Mutating a minibinder against Golgi-associated plant pathogenesis-related protein 1

Our target is Golgi-associated plant pathogenesis-related protein 1, from Neopterygii.

The target sequence: MGKSASKQFAEEVLRTHNEYRKKHQAPPLKLSSKLSREASRYAESLASTRILKHSVESSRGSCGENLAWASYDQPGKDVVDRWYDEVKQYNFNRPGFSSGTGHFTAMVWKSSNKLGIGKAIASDGSSFVVARYFPAGNITNQGHFENNVLPAKTAAPTS

The starting binder: MSLLERLFNRFKEKNYEEFKKRGIAVSFNLNEFGGELTESAKTEEDKKRAEELFKEFWEELEREKQ

Backbone model:
């Protein structure tokens, strides 16, 4: 009983998330089988239409959601690295929503503790990746960003 | 579907061959102010081409918001 390619993809995405979350003082996410099944079904729906759009679930605030599309099949680490690269634009001295940072803030949101991940390949070879976070992050009400998007720890001195 | 989503999906279909040639990747995230999108490519040359290509997209998005 070997792992499926989708399970291996989800584990890579989870591991990469948790490496970044550790840098930002957020507890590790745990992969949720239920949330991953939902994410996979949604990814398959996106691939069938080749239309990239956010789900009703994320629009209602039931979960956080990061989407990725590429004209090619994309490795999980590459997807997460692209989302995280937005950290370069985030101003930790003025916490809050900032254009071009929302993927980063969603993935490191301290109070989120579950991850669901799915990927589907469309008939044209493009790929759709769905990551869902529970509880949802990116809440713009006062206090939420500063409490949930913490600065990266500097490299600790070697002891 | 949001304005951003409608415009991007139309833009993607219009420019599909360039997207495939350059190996374009796009990320979407939803927030209280609407969605946001970032684009990327693998090589520095393709990143520059993607940035130039998406300039038309961002200009159209701004026009449609007015």
């Amino acid at each position: 009983m070997g792992k499926s390619a989708s399970k291996q993809f989800a584990e890579e995405v989870l591991r990469t998330h948790n490496e970044y979350r550790k840098k930002h003082q957020a507890p590790p996410l745990k992969l949720s089988s239920k949330l991953s099944r939902e994410a996979s079904r949604y990814a398959e729906s996106l691939a069938s239409t080749r239309i990239l759009k956010h789900s009703v679930e994320s629009s209602r605030g039931s979960c956080g959601e990061n989407l990725a599309w590429a004209s090619y099949d994309q490795p999980g680490k590459d997807v997460v690295d692209r989302w995280y690269d937005e950290v370069k634009q985030y101003n930790f001295n003025r916490p809050g929503f900032s254009s071009g940072t929302g993927h980063f803030t969603a993935m490191v949101w301290k109070s989120s503790n579950k991850l669901g991940i799915g990927k589907a390949i469309a008939s044209d070879g493009s790929s759709f990746v769905v990551a869902r976070y529970f509880p949802a992050g990116n809440i713009t009400n006062q206090g939420h960003f500063e409490n949930n998007v913490l600065p990266a720890k500097t490299a600790a001195p070697t002891s | 579907m949001s304005l951003l989503e409608r415009l991007f999906n139309r833009f993607k279909e219009k420019n599909y061959e360039e997207f495939k040639k350059r190996g374009i990747a796009v990320s979407f995230n939803l927030n209280e102010f609407g969605g946001e999108l970032t684009e990327s490519a693998k090589t520095e040359e393709d990143k520059k081409r993607a940035e130039e290509l998406f300039k038309e997209f961002w200009e159209e998005l701004e026009r449609e918001k007015q």

All the structures and outcomes here are computed predictions, and real binding may differ.

1. We begin with A25V, in the binder's first strand, and this candidate is a better predicted binder. Ala25 rests against the target's Ala70 and Arg82. Valine keeps both and reaches Tyr72 too, so its branched side chain probably covers this patch more fully. Elsewhere, binder Thr38 gains a hydrogen bond to target Glu86, while binder Glu13 loses its salt bridge to Arg50. This becomes the current lead.

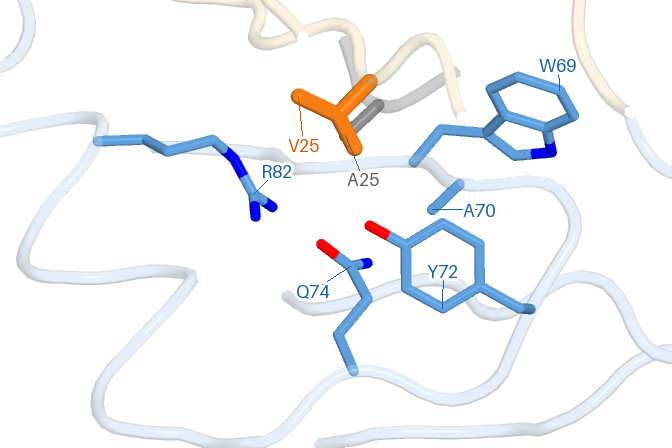
A25V, with the old side chain in gray, the new one in orange, and target residues including Ala70, Tyr72 and Arg82 in blue. Throughout, dashed lines are the polar contacts of just the one model drawn; some don't hold up in repeat predictions, and the text doesn't count them.

2. Pair Y16F in the first helix with S27A in the first strand, and the candidate is expected to be a much weaker binder. Phe16 lies against target Trp69 and Ser71, as the tyrosine does, and also meets Asp124. Ala27 gives up the serine's hydrogen bond to target Trp83 and its contact with His103, touching Arg82 instead. Losing that bond is a plausible cost, but we cannot separate the two mutations. Neither is kept.

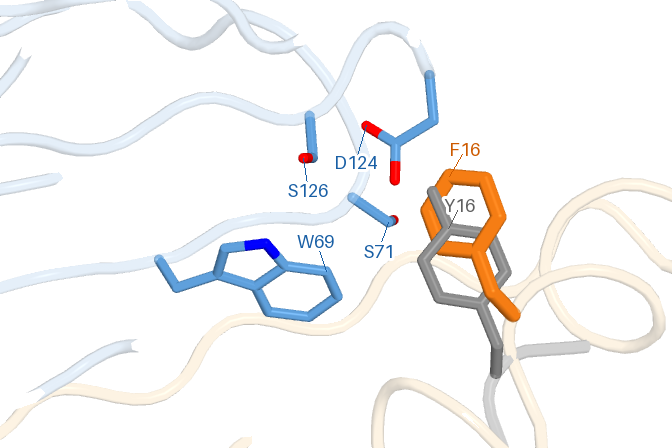
Y16F beside target Trp69, Ser71, Asp124 and Ser126.

3. T38F, in the second strand, gives a poorer predicted binder than the current lead. Thr38 hydrogen-bonds to target Glu86 and touches His103. Phenylalanine contacts both, plus Arg82, but has no hydroxyl to offer. A bulky nonpolar ring may be ill suited to these charged neighbours, and we keep the threonine.

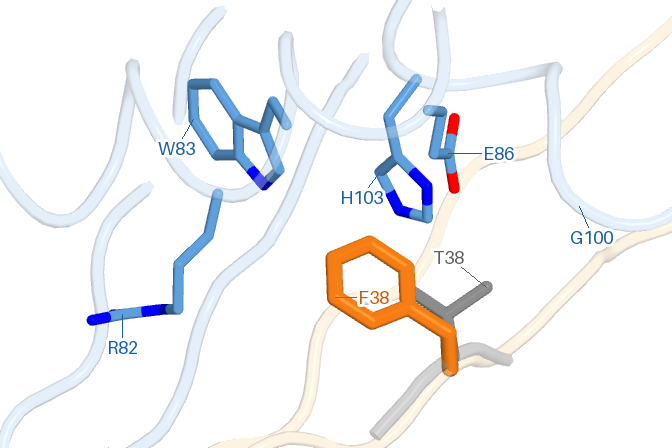
T38F with target Arg82, Glu86 and His103.

4. With K12M, in the first helix, predicted binding is about the same. Lys12 lies against target Trp69 and donates a hydrogen bond to the backbone of Arg50. Methionine preserves only the tryptophan contact, which suggests that a slim, flexible chain can manage here without that bond. The current lead stands.

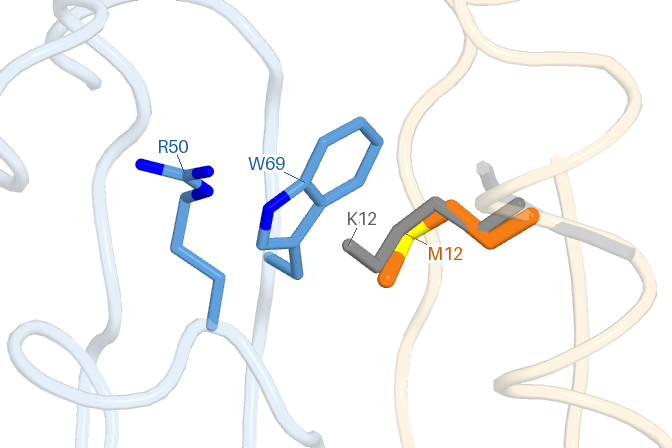
K12M near target Arg50 and Trp69.

5. The next candidate combines L30Q in the first strand with S40D in the second, and it is expected to be a stronger binder. Leu30 sits against target His54, Ser58 and Ser59. Glutamine stays with His54 and adds a hydrogen bond to Ser59, a natural match for a polar surface. Ser40 only grazes target Arg82, whereas aspartate settles against it, perhaps helped by their opposite charges. Either mutation could account for the gain, and both enter the current lead.

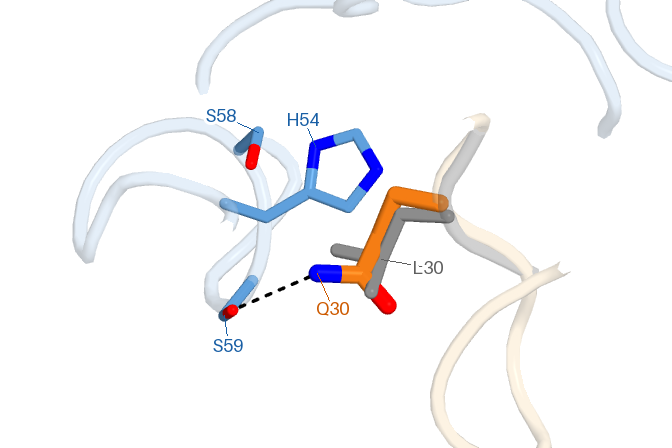
L30Q alongside target His54, Ser58 and Ser59.

6. Back in the first helix, K12Y makes a far poorer predicted binder. Tyrosine keeps the contact with target Trp69 and loses the bond to the Arg50 backbone. Methionine loses that bond harmlessly, so the likelier trouble is the large, rigid ring. It may shift the binder, since binder Phe28 also parts from target Lys53 and binder Asn29 from target Asn138. Lysine stays.

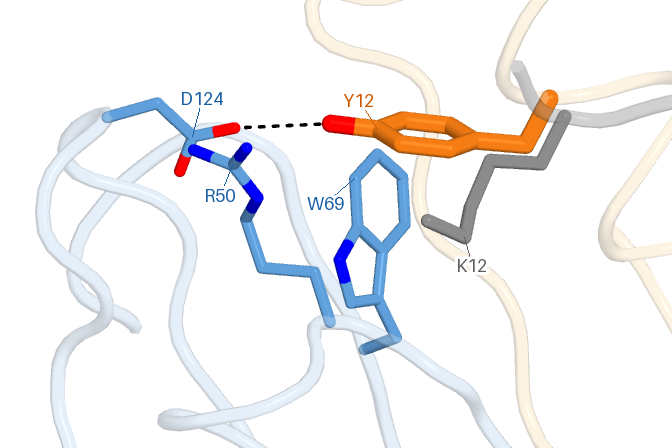
K12Y with target Arg50, Trp69 and Asp124.

7. Now take F28M, in the middle of the first strand, which yields a better predicted binder. Phe28 nestles among target Leu52, Lys53, His54 and Leu67. Methionine lets go of Lys53 but holds the rest, along with the backbone hydrogen bonds to Leu67 and His103. A flexible hydrophobic chain may fit this site more comfortably than a ring. Binder Phe33 also picks up target Thr140, and binder Glu36 meets Phe97. We carry Met28 forward.

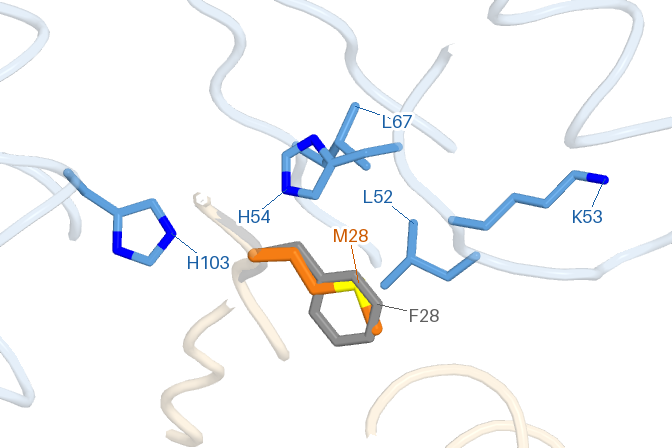
F28M among target Leu52, Lys53, His54, Leu67 and His103.

8. Y16T, in the first helix, leaves expected binding essentially unchanged. In the current lead, Tyr16 touches target Trp69 and Ser71 and hydrogen-bonds to Asp124, while the shorter threonine makes no lasting contact. Binder Phe19 and Ile24 gain backbone hydrogen bonds to target Ser71, which may compensate. The mutation is not adopted.

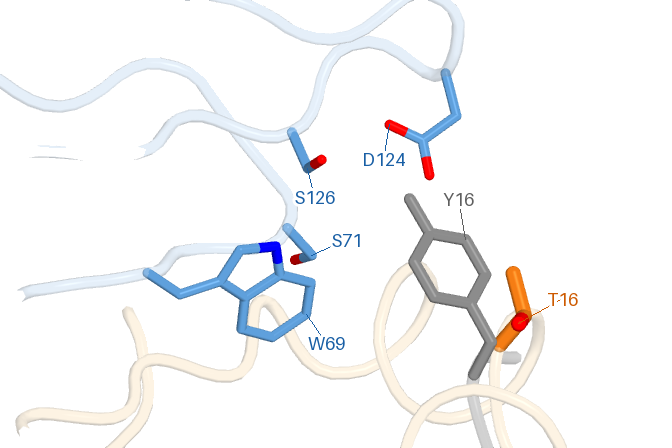
Y16T shown with target Trp69, Ser71 and Asp124.

9. A turn along that helix, K20Q is predicted to bind about as well as the current lead. Lys20 leans on target Ser71, and glutamine only brushes it. Neither that contact nor the positive charge seems to matter much, and we stay with lysine.

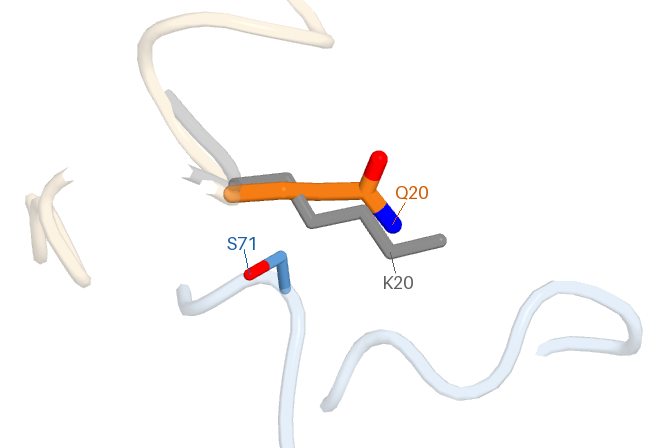
K20Q next to target Ser71.

10. In the loop after the first strand, E32A makes no appreciable difference to predicted binding. Glu32 contacts target Thr140 and hydrogen-bonds to it, while alanine hardly reaches it. A polar bond on a loop may be worth little because water competes for the same groups. The current lead keeps Glu32.

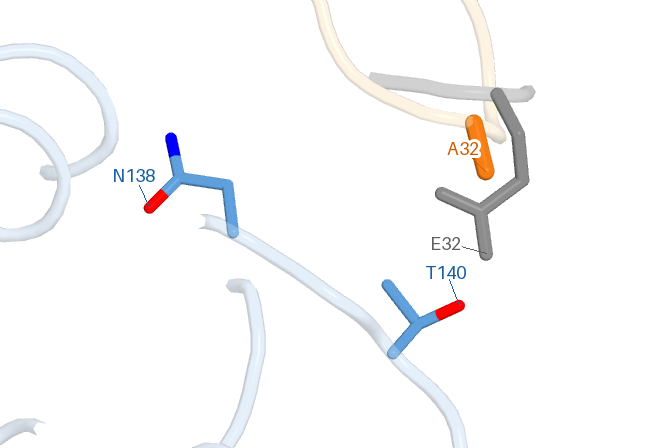
E32A near target Asn138 and Thr140.

11. We return to the first helix with Y16R, and this candidate is a comparable predicted binder. Arginine trades the tyrosine's contacts with target Trp69 and Ser71 for a salt bridge to Asp124, but it also brings its charge near target Arg50. Attraction and repulsion may cancel, or, as threonine suggests, this position may simply be tolerant. Tyr16 remains.

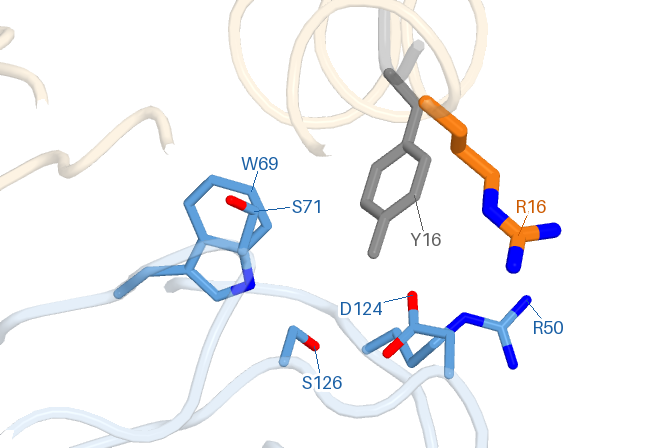
Y16R with target Arg50, Trp69, Ser71 and Asp124.

12. With S27A and N31S together, both in the first strand, the candidate is expected to be a weaker binder. Ala27 still touches target His103 but cannot hydrogen-bond to Trp83. Ser31 keeps the asparagine's contact with target Phe97 and loses Thr140. Both candidates containing S27A fall behind, which points to the Ser27 hydroxyl, although neither tests it alone. We set the pair aside.

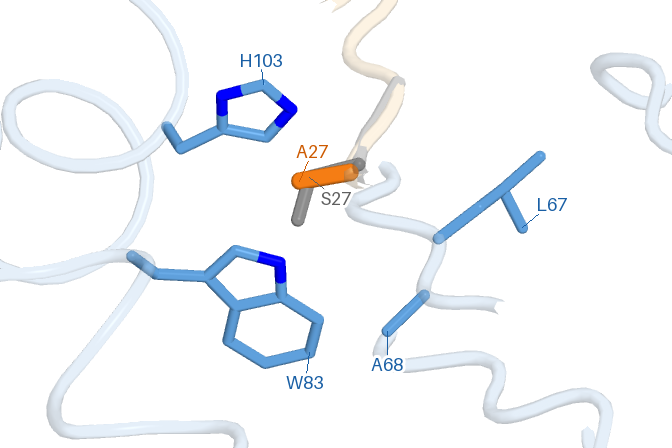
S27A beside target Leu67, Ala68, Trp83 and His103.

13. N9R, in the first helix, produces a poorer predicted binder. Asn9 fits against target Ile51 and Leu52 and hydrogen-bonds to the Leu52 backbone. Arginine retains only Ile51. The short amide appears to have the length needed to meet that backbone, so it stays.

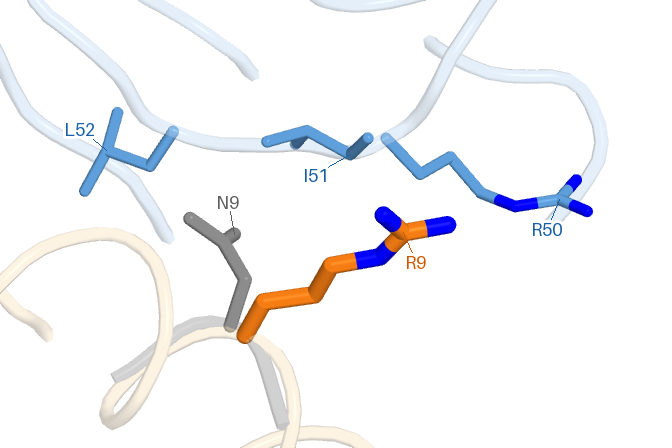
N9R with target Arg50, Ile51 and Leu52.

14. Next is G23L, in the loop leading into the first strand, and it is expected to be a much weaker binder. Gly23 has only a glancing contact with target Tyr72. The leucine candidate cannot be placed reliably on the target, so contacts give us no explanation. Perhaps the turn needs a backbone shape that glycine adopts easily. The current lead is unchanged.

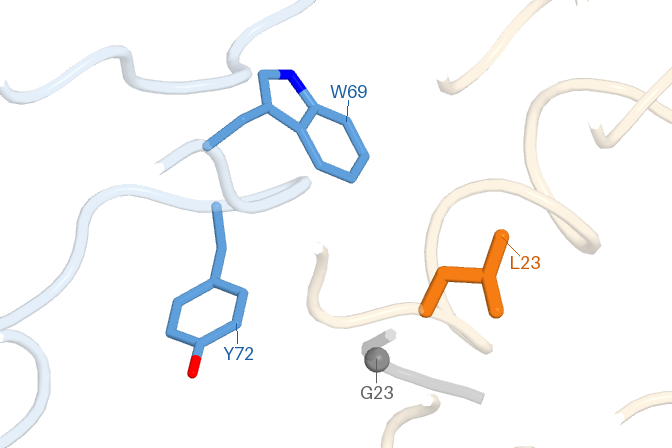
G23L near target Trp69 and Tyr72.

15. T38Q, in the second strand, comes out level with the current lead in predicted binding. By now Thr38 only skims target Glu86, Gly100 and His103, and glutamine is just as loosely associated with Glu86, Gln89 and Gly100. One polar side chain apparently substitutes for another here. We retain threonine.

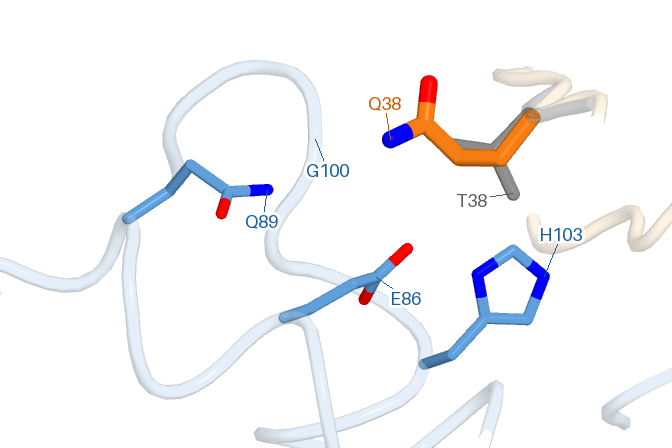
T38Q with target Glu86, Gln89, Gly100 and His103.

16. Combining M28S in the first strand with E36L in the second gives a far poorer predicted binder. Met28 lies among target Leu52, His54 and Leu67, while Glu36 touches target Phe97 and hydrogen-bonds to the backbones of Gly100 and Gly102. No trustworthy arrangement emerges for the new complex. Serine would remove hydrophobic bulk and leucine would remove hydrogen-bond acceptors, so either could be responsible. Both are dropped.

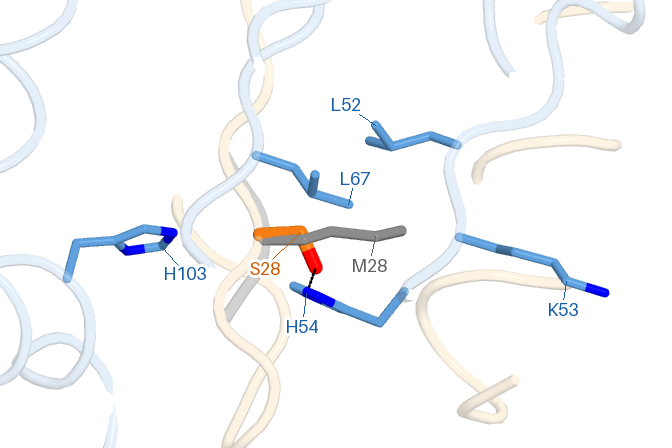
M28S among target Leu52, His54, Leu67 and His103.

17. With T38P, again in the second strand, we expect a much weaker binder. The threonine's faint contacts around target Glu86 give way to a faint one with Tyr72. There is little side-chain contact to lose, so the cause is probably the backbone: proline lacks an amide hydrogen and can distort a strand. We do not keep it.

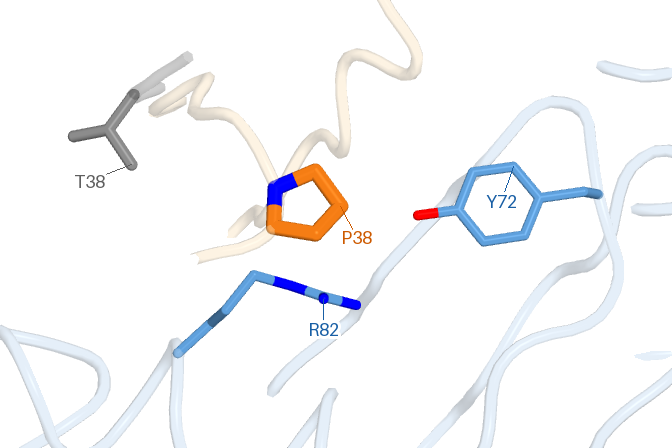
T38P with target Tyr72 and Arg82, the old binder laid onto the new pose.

18. Near the start of the first helix, E5H is a poorer predicted binder. Glu5 lies along target Lys53 and hydrogen-bonds to the backbone of His54. Histidine touches both residues but loses the bond, along with a negative charge that may suit the lysine. New contacts from binder Asn29 and Gln30 apparently do not make up for this, and Glu5 stays.

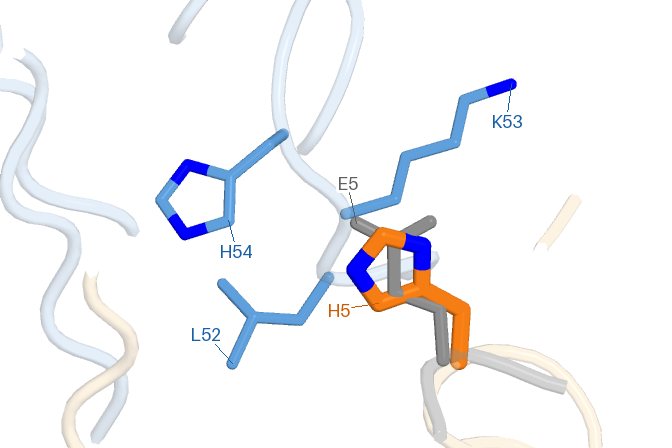
E5H beside target Leu52, Lys53 and His54.

19. The candidate with V26L, in the first strand, is expected to be a weaker binder. Valine and leucine both pair with the backbone of target Trp69 and rest against that residue, so these contacts do not explain the result. Valine's greater preference for strands is one possibility. We keep Val26.

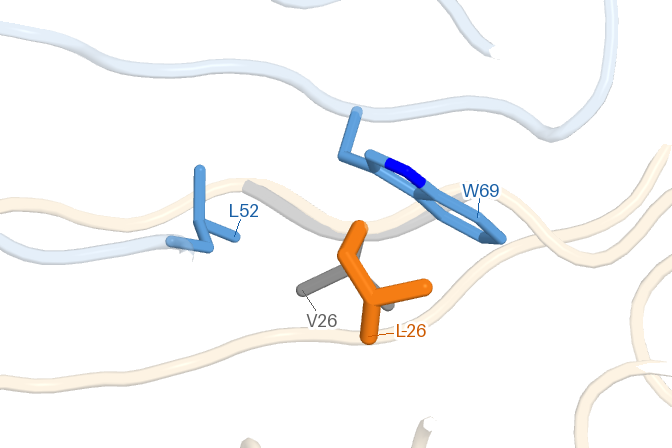
V26L with target Leu52 and Trp69.

The best design overall is candidate 7, which carries A25V, F28M, L30Q and S40D. It is a far better predicted binder than the starting design, and its interface is modelled with confidence.

Its sequence: MSLLERLFNRFKEKNYEEFKKRGIVVSMNQNEFGGELTEDAKTEEDKKRAEELFKEFWEELEREKQ

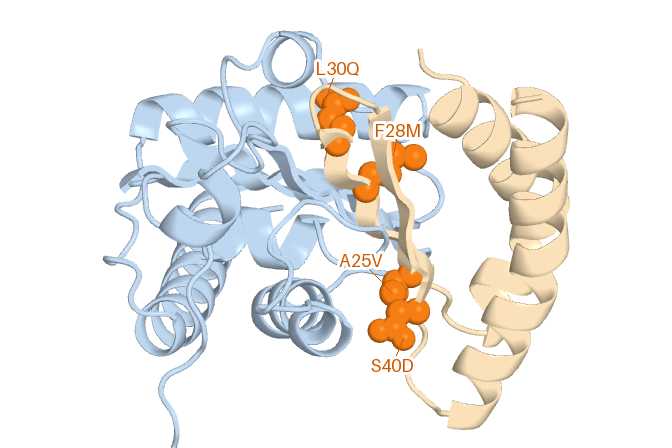
The final complex, with the target in pale blue, the binder in pale orange, and the side chains changed by A25V, F28M, L30Q and S40D as orange spheres.

So what does this target want? The predictions favor a binder strand that pairs, through positions 26 and 28, with the backbone of target Trp69 and Leu67. Along that strand they prefer valine at 25 and 26, and methionine at 28 against target Leu52, His54 and Leu67. Binder Asn29 hydrogen-bonds to target Glu65, Asn66 and Asn138, though it is never varied. From the helix, they favor Glu5 and Asn9, which reach the target backbone at His54 and Leu52, and a slender chain at 12 beside target Trp69.

Paired mutations give less certain support to a small hydroxyl at binder position 27 for target Trp83, a polar amide at 30 for Ser58 and Ser59, a carboxylate at 36 for the Gly100 and Gly102 backbones, and aspartate at 40 near Arg82. Binder positions 16, 20 and 32 tolerate the single mutations tried. In the binder, the predictions argue against an aromatic ring at 12 or 38, proline at 38, and a bulky replacement for Gly23.